Target, thioredoxin from a Nitrososphaerota archaeon: MKAETLLHIGSEKFEDEVIRSNTPVLVDFYADWCGPCRLIEPVIERLSQEYAGKVKFVKVDTDANQELAAKFEVMSIPTVMLFKGGNAKERIIGAAPASVYKQKIESLFRAS

Starting antibody Fv: VH: QVQLVESGGGVVQPGGSLRLSCAASGFTFSTAAMHWVRQVPGKGLEWVAIIYGGNNNKYYADSVQGRFTISRDNSKKTLFLRMNSLRAEDTAVYYCAKGPQGGSNRVYWGQGTLVTVSS VL: DIQMTQSPSTLSASVGDRVTITCRASQGVRKYLAWYQQKPGKAPKLLIYKASNLASGVPSRFSGSGSGTEFTLTITSLQPEDFATYYCQQYLLKSTFGQGTKVEIK

Predicted complex (target, then binder):
């Protein structure tokens, strides 16, 4: 199953789909009536195609998953979080250009 | 029972200032997107501004950008619109509106408060 | 700002008629378009959101279609309570209303 159409998950699947994932995961915390969230939708969709097989892309509706959003201190939306090895590595708050998201994703792959 | 009650309208000279208030009840105010919308009597609707939940992103119509400021006080469940450098074309009834929340697709409106800008 | 142009400005119709109102955006708004109904002295009522989704409690004779820059509201069998003014609204990031369409009795 490909992640090209973004998978929507809630609290019940977050552990399996994000924390236990063998690949890095980009989590898009959003709400249906959030204008800036709508603005970044095509950007996130294009990146999910570009990084297919390398990064898993998922969406979390913060209105339906308030406890999960609170656990990760998501205080405004959109918030994009990058997970690797079950740990939050990067956070982008607010709408940003595609280059900002790509730069943060690429930082997950850099060798020391 | 969602309720929105606007206040603070009145008559003001061009170049003057007013602050509108909207008292809100019956919903979780702090996470709701809140709007100001205006309507010249007998004319169409004009969106003015939005403030998204969590007191974050604010956006304005081009016609008011730089002159109006939307804000909220979550502890008092009150939405504000500070209007500076008022012009005759700002004359309208100003409505406070609540956007959809928590899976609801319903929009709620207040009764409006009249602002008249005339010399 | 994205300009929204509604047509027609006024529409005369009889009960039972099929009516169609169009709305054009100056830039693409994807599916983020709503339709509202407003009667004199009343607050606007949301009819359609995301271009085609019927809001809760709205009769099925109302429907919406379109995406991008061109959108349509259709009432398939006009009822006496449907004589009102209708507005389209884009809400991609900011918001813009169309100028309105008054539907009045012929």
């Amino acid at each position: 199953m490909k992640a090209e159409t973004l998978l929507h998950i809630g609290s019940e699947k977050f552990e399996d789909e994000v924390i236990r994932s063998n690949t890095p995961v980009l989590v898009d915390f959003y709400a249906d009536w959030c204008g800036p969230c709508r603005l970044i939708e095509p950007v996130i969709e294009r990146l999910s195609q570009e990084y297919a097989g390398k990064v898993k892309f998922v969406k979390v509706d913060t209105d339906a998953n308030q406890e999960l959003a609170a656990k990760f201190e998501v205080m405004s939306i959109p918030t994009v979080m990058l997970f690797k090895g079950g740990n939050a590595k990067e956070r982008i708050i607010g709408a940003a250009p595609a280059s900002v998201y790509k730069q943060k994703i690429e930082s997950l792959f850099r060798a020391s | 029972q969602v309720q929105l009650v606007e206040s603070g309208g009145g008559v003001v000279q061009p170049g003057g200032s007013l602050r509108l208030s909207c008292a809100a009840s019956g919903f979780t105010f702090s996470t709701a997107a809140m709007h100001w919308v205006r309507q010249v009597p007998g004319k169409g609707l004009e969106w003015v501004a939005i403030i998204y939940g969590g007191n974050n992103n604010k956006y304005y119509a081009d016609s008011v950008q730089g002159r109006f400021t939307i804000s909220r006080d979550n502890s008092k469940k009150t939405l504000f619109l500070r209007m500076n450098s008022l012009r005759a074309e700002d004359t309208a009834v100003y409505y406070c509106a609540k956007g959809p929340q928590g899976g609801s697709n319903r929009v709620y409106w207040g009764q409006g408060t009249l602002v008249t800008v005339s010399s | 700002d994205i300009q929204m142009t509604q047509s027609p400005s006024t529409l005369s119709a009889s009960v039972g008629d099929r009516v169609t109102i169009t709305c054009r955006a100056s830039q693409g708004v994807r599916k983020y378009l709503a339709w509202y109904q407003q009667k004199p002295g009343k607050a606007p009522k949301l009819l359609i959101y995301k271009a085609s989704n019927l809001a809760s409690g709205v009769p099925s004779r109302f429907s919406g279609s379109g995406s991008g820059t061109e959108f349509t509201l259709t009432i398939t069998s006009l009822q006496p309570e449907d004589f009102a003014t209708y507005y389209c609204q884009q809400y991609l990031l900011k918001s813009t209303f169309g100028q309105g369409t008054k539907v009045e009795i012929k």

The site spans target Asp32 to Glu41, a loop running into a helix, together with Asp63, Met75, Ser76 and Ile93 to Ala95. Binder residues are marked HC (heavy chain) or LC (light chain), and numbering is sequential along each chain. All structures and outcomes here come from computation, with none measured in an experiment. Each candidate is made from, and compared with, the best design so far, called the reference.

## Candidate 1

The starting design has no reliable pose, so the contacts of LC Leu92 in CDR-L3 are unknown. What does LC L92N do?

Prediction: The modelled interface improves, and this becomes the reference. LC Asn92 hydrogen-bonds to target Arg38 through its backbone and side chain. An amide probably suits this arginine because it can accept a hydrogen bond, unlike leucine's side chain.

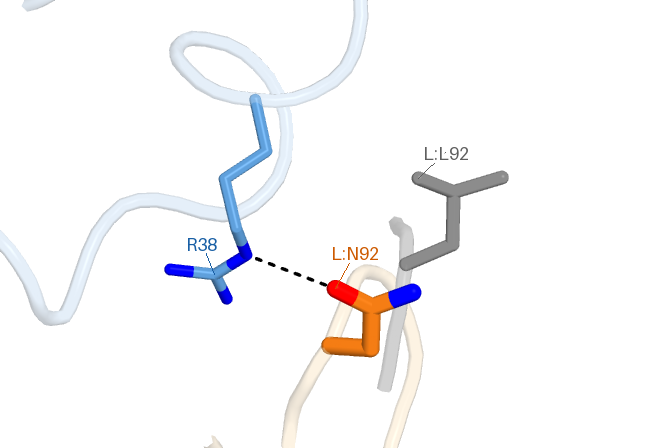
LC L92N beside target Arg38, with the old side chain gray, the new one orange and the target blue. Dashes in these pictures mark polar contacts in a single prediction; only those that persist from model to model count as bonds in the text.

## Candidate 2

In CDR-H3, HC Pro100 rests against target Trp33 and HC Val107 makes no lasting contact, while LC Asn92 bonds to target Arg38. How does HC P100I/HC V107W/LC N92E fare?

Prediction: It ranks far lower and has no reliable pose. Losing the amide may contribute, but the mutations cannot be judged separately.

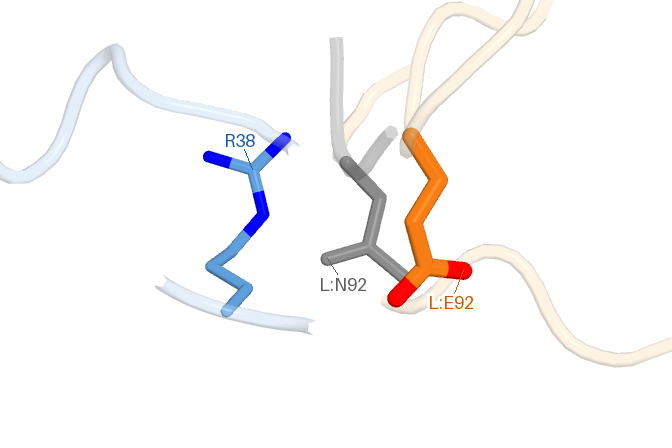
LC N92E beside target Arg38.

## Candidate 3

HC Gly54 in CDR-H2 grazes target Ser76. What follows from HC G54V?

Prediction: The modelled interface deteriorates, and the binder's placement becomes uncertain. The loop may need glycine's small size or backbone freedom.

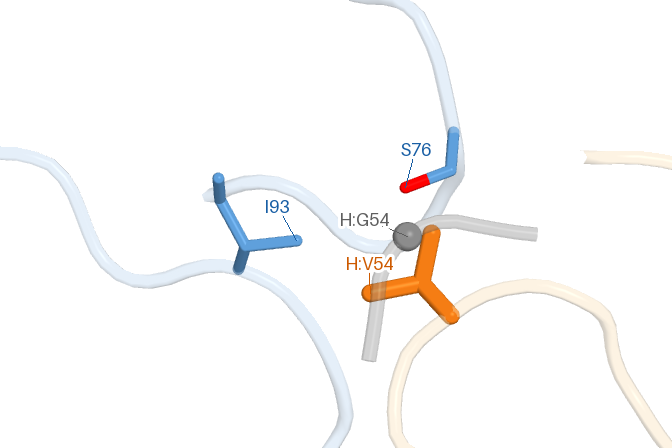
HC G54V with target Ser76 and Ile93.

## Candidate 4

LC Ser95 in CDR-L3 has no consistent target contact. How does LC S95R compare?

Prediction: It ranks higher and is carried forward. LC Arg95 hydrogen-bonds to the backbone of target Trp33, probably because its long side chain spans a gap that serine cannot.

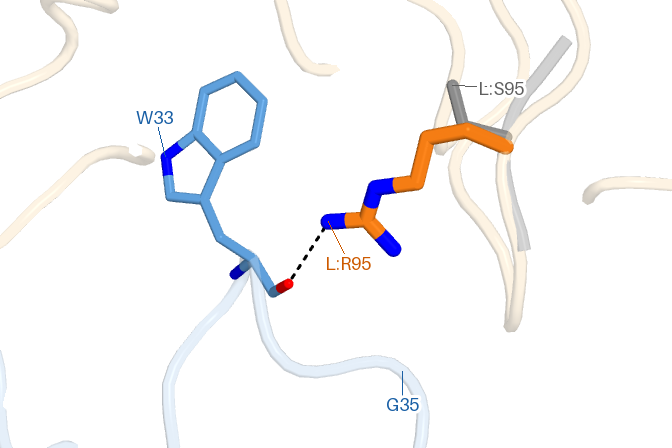
LC S95R with target Trp33 and Gly35.

## Candidate 5

LC Tyr32 in CDR-L1 lies against target Arg38. What happens with LC Y32G?

Prediction: The modelled interface deteriorates sharply, and no dependable pose remains. The aromatic ring likely gives the arginine a broad packing surface, which glycine removes.

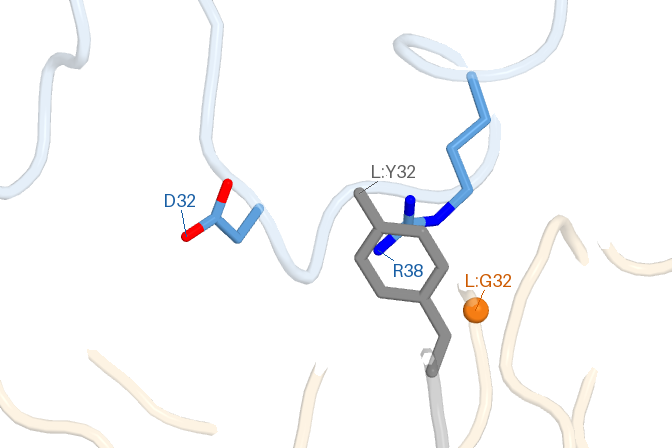
LC Y32G with target Asp32 and Arg38.

## Candidate 6

The backbone of HC Gly102 in CDR-H3 hydrogen-bonds to target Gln66. Where does HC G102S rank?

Prediction: About level with the reference, which stays. The serine only brushes target Asp63 and Gln66, and LC Lys50 loses its salt bridge to target Asp32. The contacts do not explain why these losses cost so little.

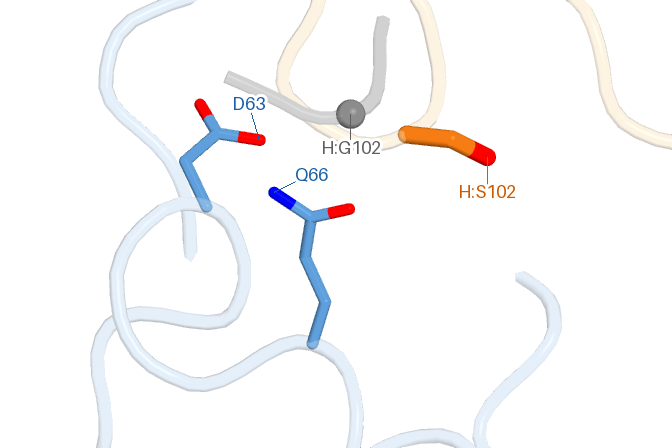
HC G102S with target Asp63 and Gln66.

## Candidate 7

HC Pro100 sits against target Trp33. What is the effect of HC P100V?

Prediction: The ranking is essentially unchanged, and proline stays. Valine also meets target Trp33, and the HC Gly102 backbone gains a hydrogen bond to target Asp63. Either compact nonpolar residue seems to suit the indole ring.

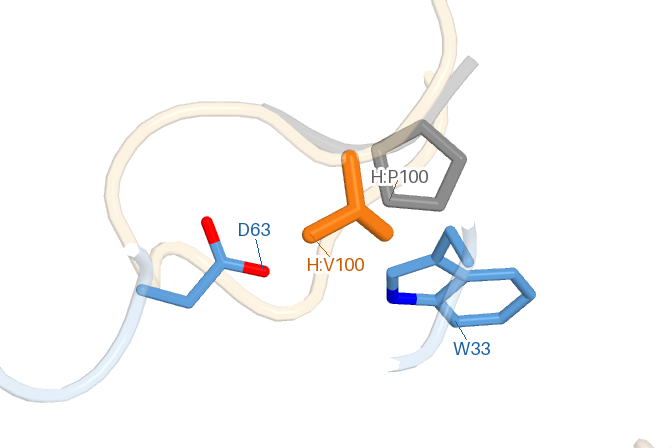
HC P100V with target Trp33 and Asp63.

## Candidate 8

HC Asn57 in CDR-H2 lightly touches target Pro36, Gly94 and Ala95. What does HC N57E bring?

Prediction: The modelled interface improves, giving a new reference. HC Glu57 packs against target Pro36. No salt bridge appears, so its extra length may matter more than its charge.

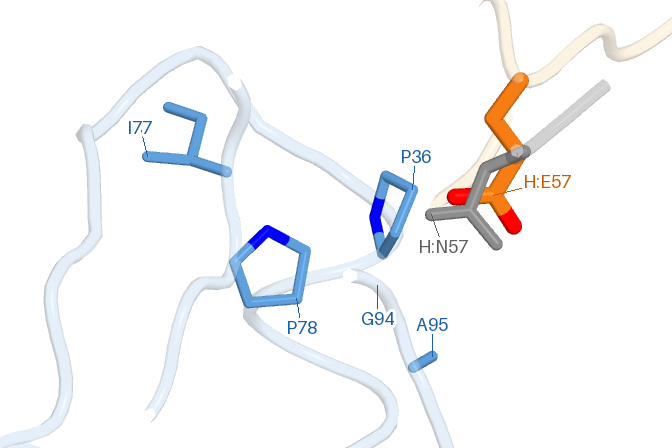
HC N57E with target Pro36, Gly94 and Ala95.

## Candidate 9

LC Tyr32 now contacts target Asp32 as well as Arg38. How does LC Y32R fare?

Prediction: This candidate ranks far lower. The new arginine still packs against target Arg38 but brings positive charges together. Repulsion may explain why LC Lys50 loses its salt bridge to target Asp32, and why LC Tyr91 and LC Asn92 lose their backbone hydrogen bonds to target Arg38.

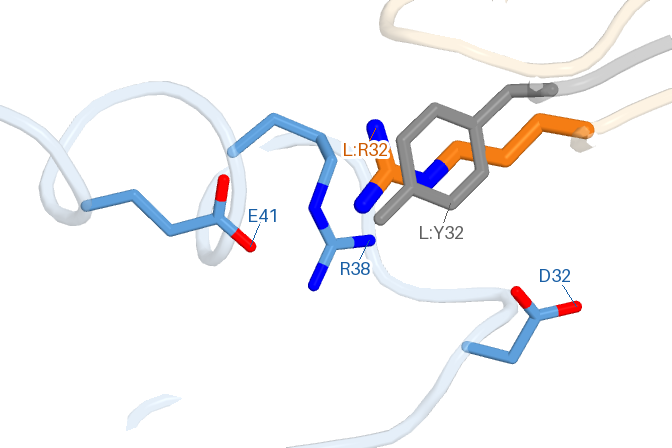
LC Y32R with target Asp32, Arg38 and Glu41.

## Candidate 10

HC Tyr52 in CDR-H2 leans on target Pro36 and hydrogen-bonds to the backbone of target Gly35. What does HC Y52H do?

Prediction: The modelled interface deteriorates greatly. Histidine keeps the proline contact but loses the hydrogen bond, probably because it is too short. Elsewhere, LC Leu93 meets target Pro36, and LC Arg95 comes near the like-charged target Arg38.

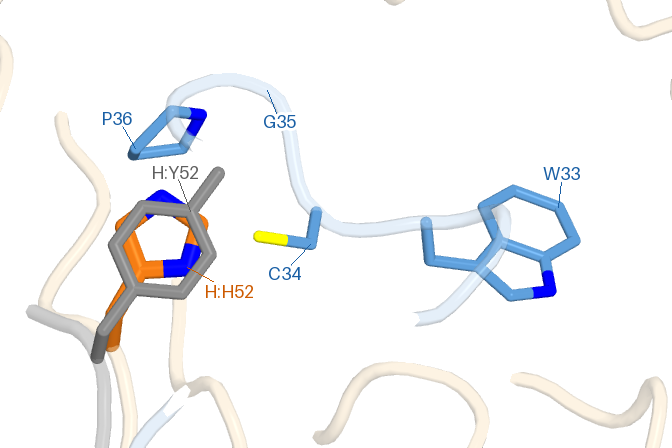
HC Y52H with target Trp33, Cys34, Gly35 and Pro36.

## Candidate 11

LC Arg95 hydrogen-bonds to the backbone of target Trp33. Where does LC R95E rank?

Prediction: Lower, so arginine stays. Glutamate makes no stable target contact, and LC Leu93 leaves target Gly35, although HC Glu57 gains a hydrogen bond to the backbone of target Ala95. The position seems to favor a long hydrogen-bond donor, which neither serine nor glutamate provides.

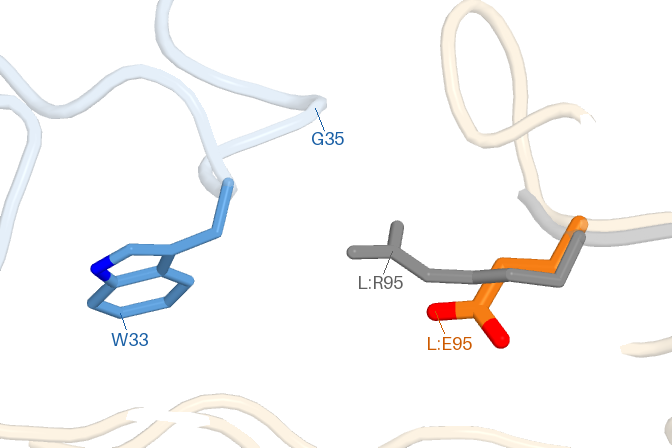
LC R95E with target Trp33 and Gly35.

## Candidate 12

The ring of LC Tyr32 lies against target Asp32 and Arg38. What comes of LC Y32D?

Prediction: The modelled interface deteriorates severely. Aspartate forms a salt bridge with target Arg38, but LC Tyr91 and LC Asn92 lose their hydrogen bonds to that residue. With glycine, arginine and aspartate all ranking far lower, the ring's packing appears more important than charge.

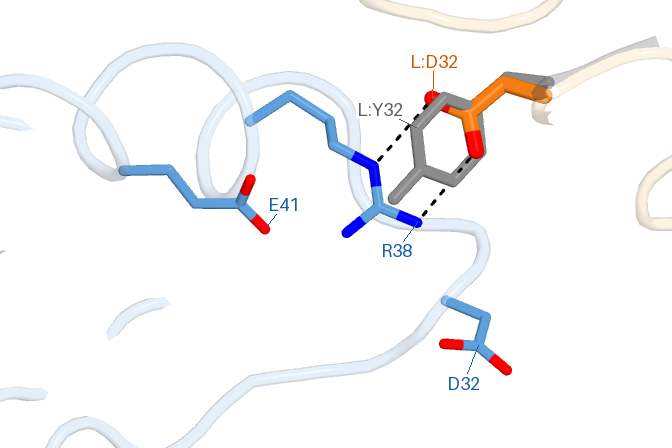
LC Y32D with target Asp32, Arg38 and Glu41.

## Candidate 13

HC Gln101 and HC Ser104 in CDR-H3, and LC Val29 in CDR-L1, all lack persistent target contacts. How does HC Q101M/HC S104G/LC V29I compare?

Prediction: It ranks higher, and all three mutations enter the reference. None of the new residues steadily touches the target. LC Arg30 comes close to the like-charged target Arg38, HC Glu57 stops packing against target Pro36, and HC Gly102 loses its bond to target Gln66. These contacts do not explain the gain. Loop shape may be involved, but no single mutation can be credited.

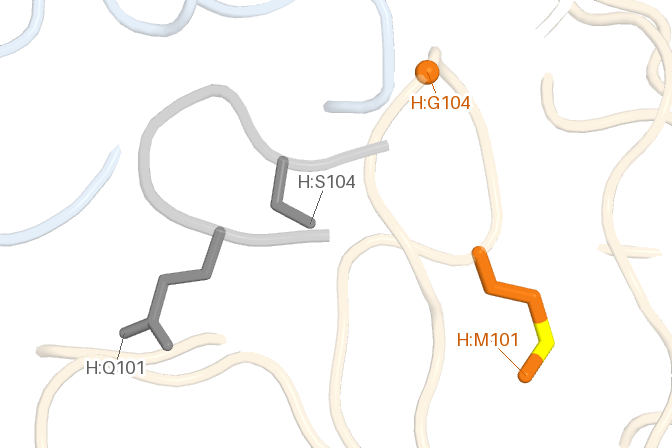
HC Q101M/HC S104G, with the old binder laid onto the new pose and no target residue near enough to draw.

## Candidate 14

HC Thr31 in CDR-H1 skims target Met75. What happens with HC T31D?

Prediction: The design ranks lower, and threonine stays. Aspartate keeps the same marginal contact, so the cause is unclear, though a charge may be poorly suited to a methionine neighbor.

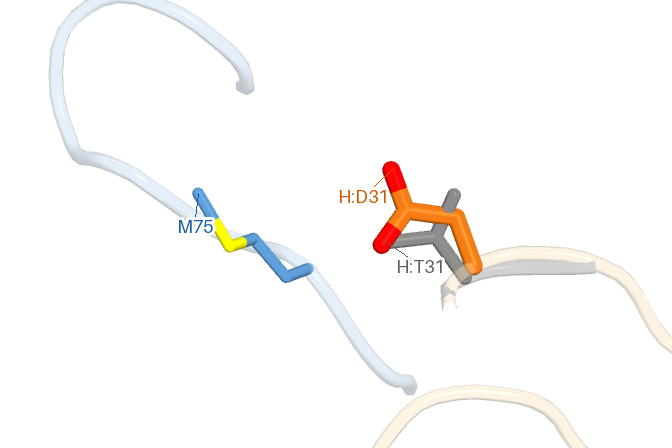
HC T31D beside target Met75.

## Candidate 15

HC Thr31 just reaches target Met75, while its neighbor HC Ala32 and LC Lys31 in CDR-L1 have no regular target contact. What does HC T31D/HC A32G/LC K31N do?

Prediction: The modelled interface deteriorates steeply. Contacts at the mutated positions are unchanged, but LC Tyr32 parts from target Asp32 and HC Glu57 returns to target Pro36. HC T31D alone costs less, suggesting that one or both of the other mutations add to the loss.

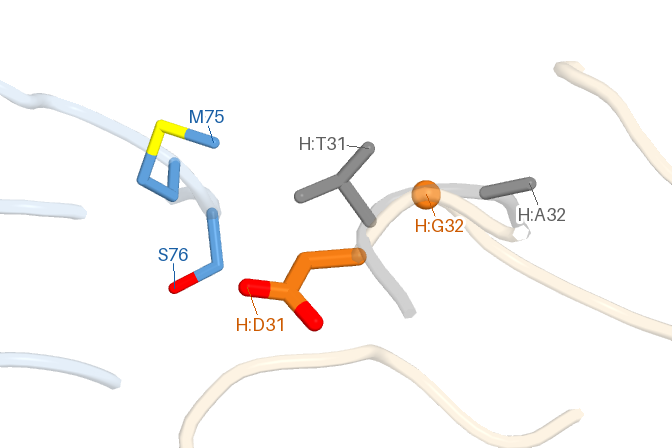
HC T31D/HC A32G with target Met75 and Ser76.

## Candidate 16

HC Gly99 in CDR-H3 makes no sustained contact with the target. Where does HC G99I rank?

Prediction: Far lower, leaving the reference unchanged. Isoleucine gains no steady contact, and the binder adopts a different pose. A bulky branched residue may reshape the loop that holds HC Pro100 against target Trp33.

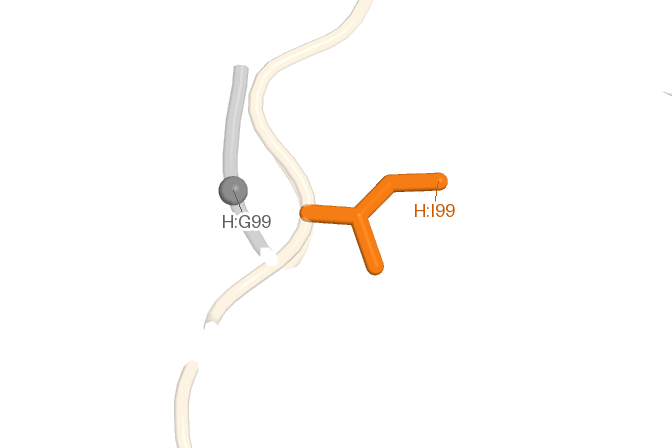
HC G99I, with the old binder laid onto the new pose and no target residue near enough to draw.

## The resulting design

Candidate 13 is the best overall. It carries HC N57E/HC Q101M/HC S104G and LC V29I/LC L92N/LC S95R, ranks far higher than the start, and has a confidently predicted interface.

Final sequences: VH: QVQLVESGGGVVQPGGSLRLSCAASGFTFSTAAMHWVRQVPGKGLEWVAIIYGGNNEKYYADSVQGRFTISRDNSKKTLFLRMNSLRAEDTAVYYCAKGPMGGGNRVYWGQGTLVTVSS VL: DIQMTQSPSTLSASVGDRVTITCRASQGIRKYLAWYQQKPGKAPKLLIYKASNLASGVPSRFSGSGSGTEFTLTITSLQPEDFATYYCQQYNLKRTFGQGTKVEIK

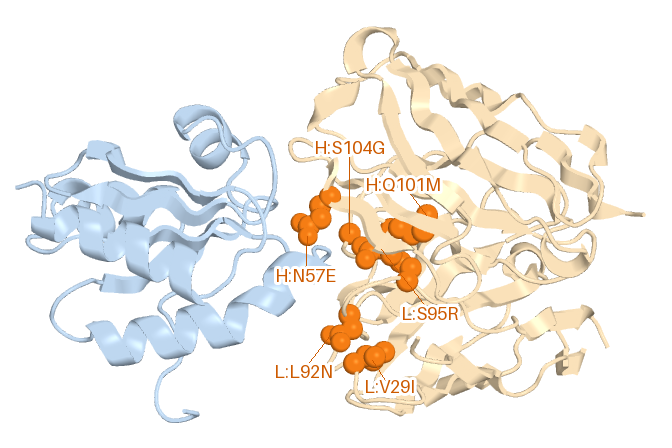
The final complex, with the target pale blue, the binder pale orange and side chains that differ from the start as orange spheres.

## What the predictions favor

Around target Trp33, Gly35 and Pro36, the predictions favor nonpolar packing plus hydrogen bonds to the target backbone. HC Ala33, HC Tyr52, LC Tyr91 and a compact residue at HC 100 (proline or valine) meet the tryptophan, while HC Tyr52 and HC Tyr59 cover the target proline. HC Tyr52 and LC Arg95 supply the long donors that reach the backbone. LC Leu93 rests on target Gly35 and Leu39, and HC Asn55 on target Ser76. Glutamate is favored over asparagine at HC 57, although its packing does not persist.

Around target Arg38, they favor the ring of LC Tyr32, asparagine at LC 92, and backbone hydrogen bonds from LC Tyr91 and LC Asn92. Salt bridges flank this patch, from LC Lys50 to target Asp32 and from LC Arg30 to target Glu41.

The predictions disfavor trading LC Tyr32 for glycine or a charged residue, shortening HC Tyr52 to histidine, placing acids at LC 95 or HC 31, and putting branched side chains in place of HC Gly54 or HC Gly99.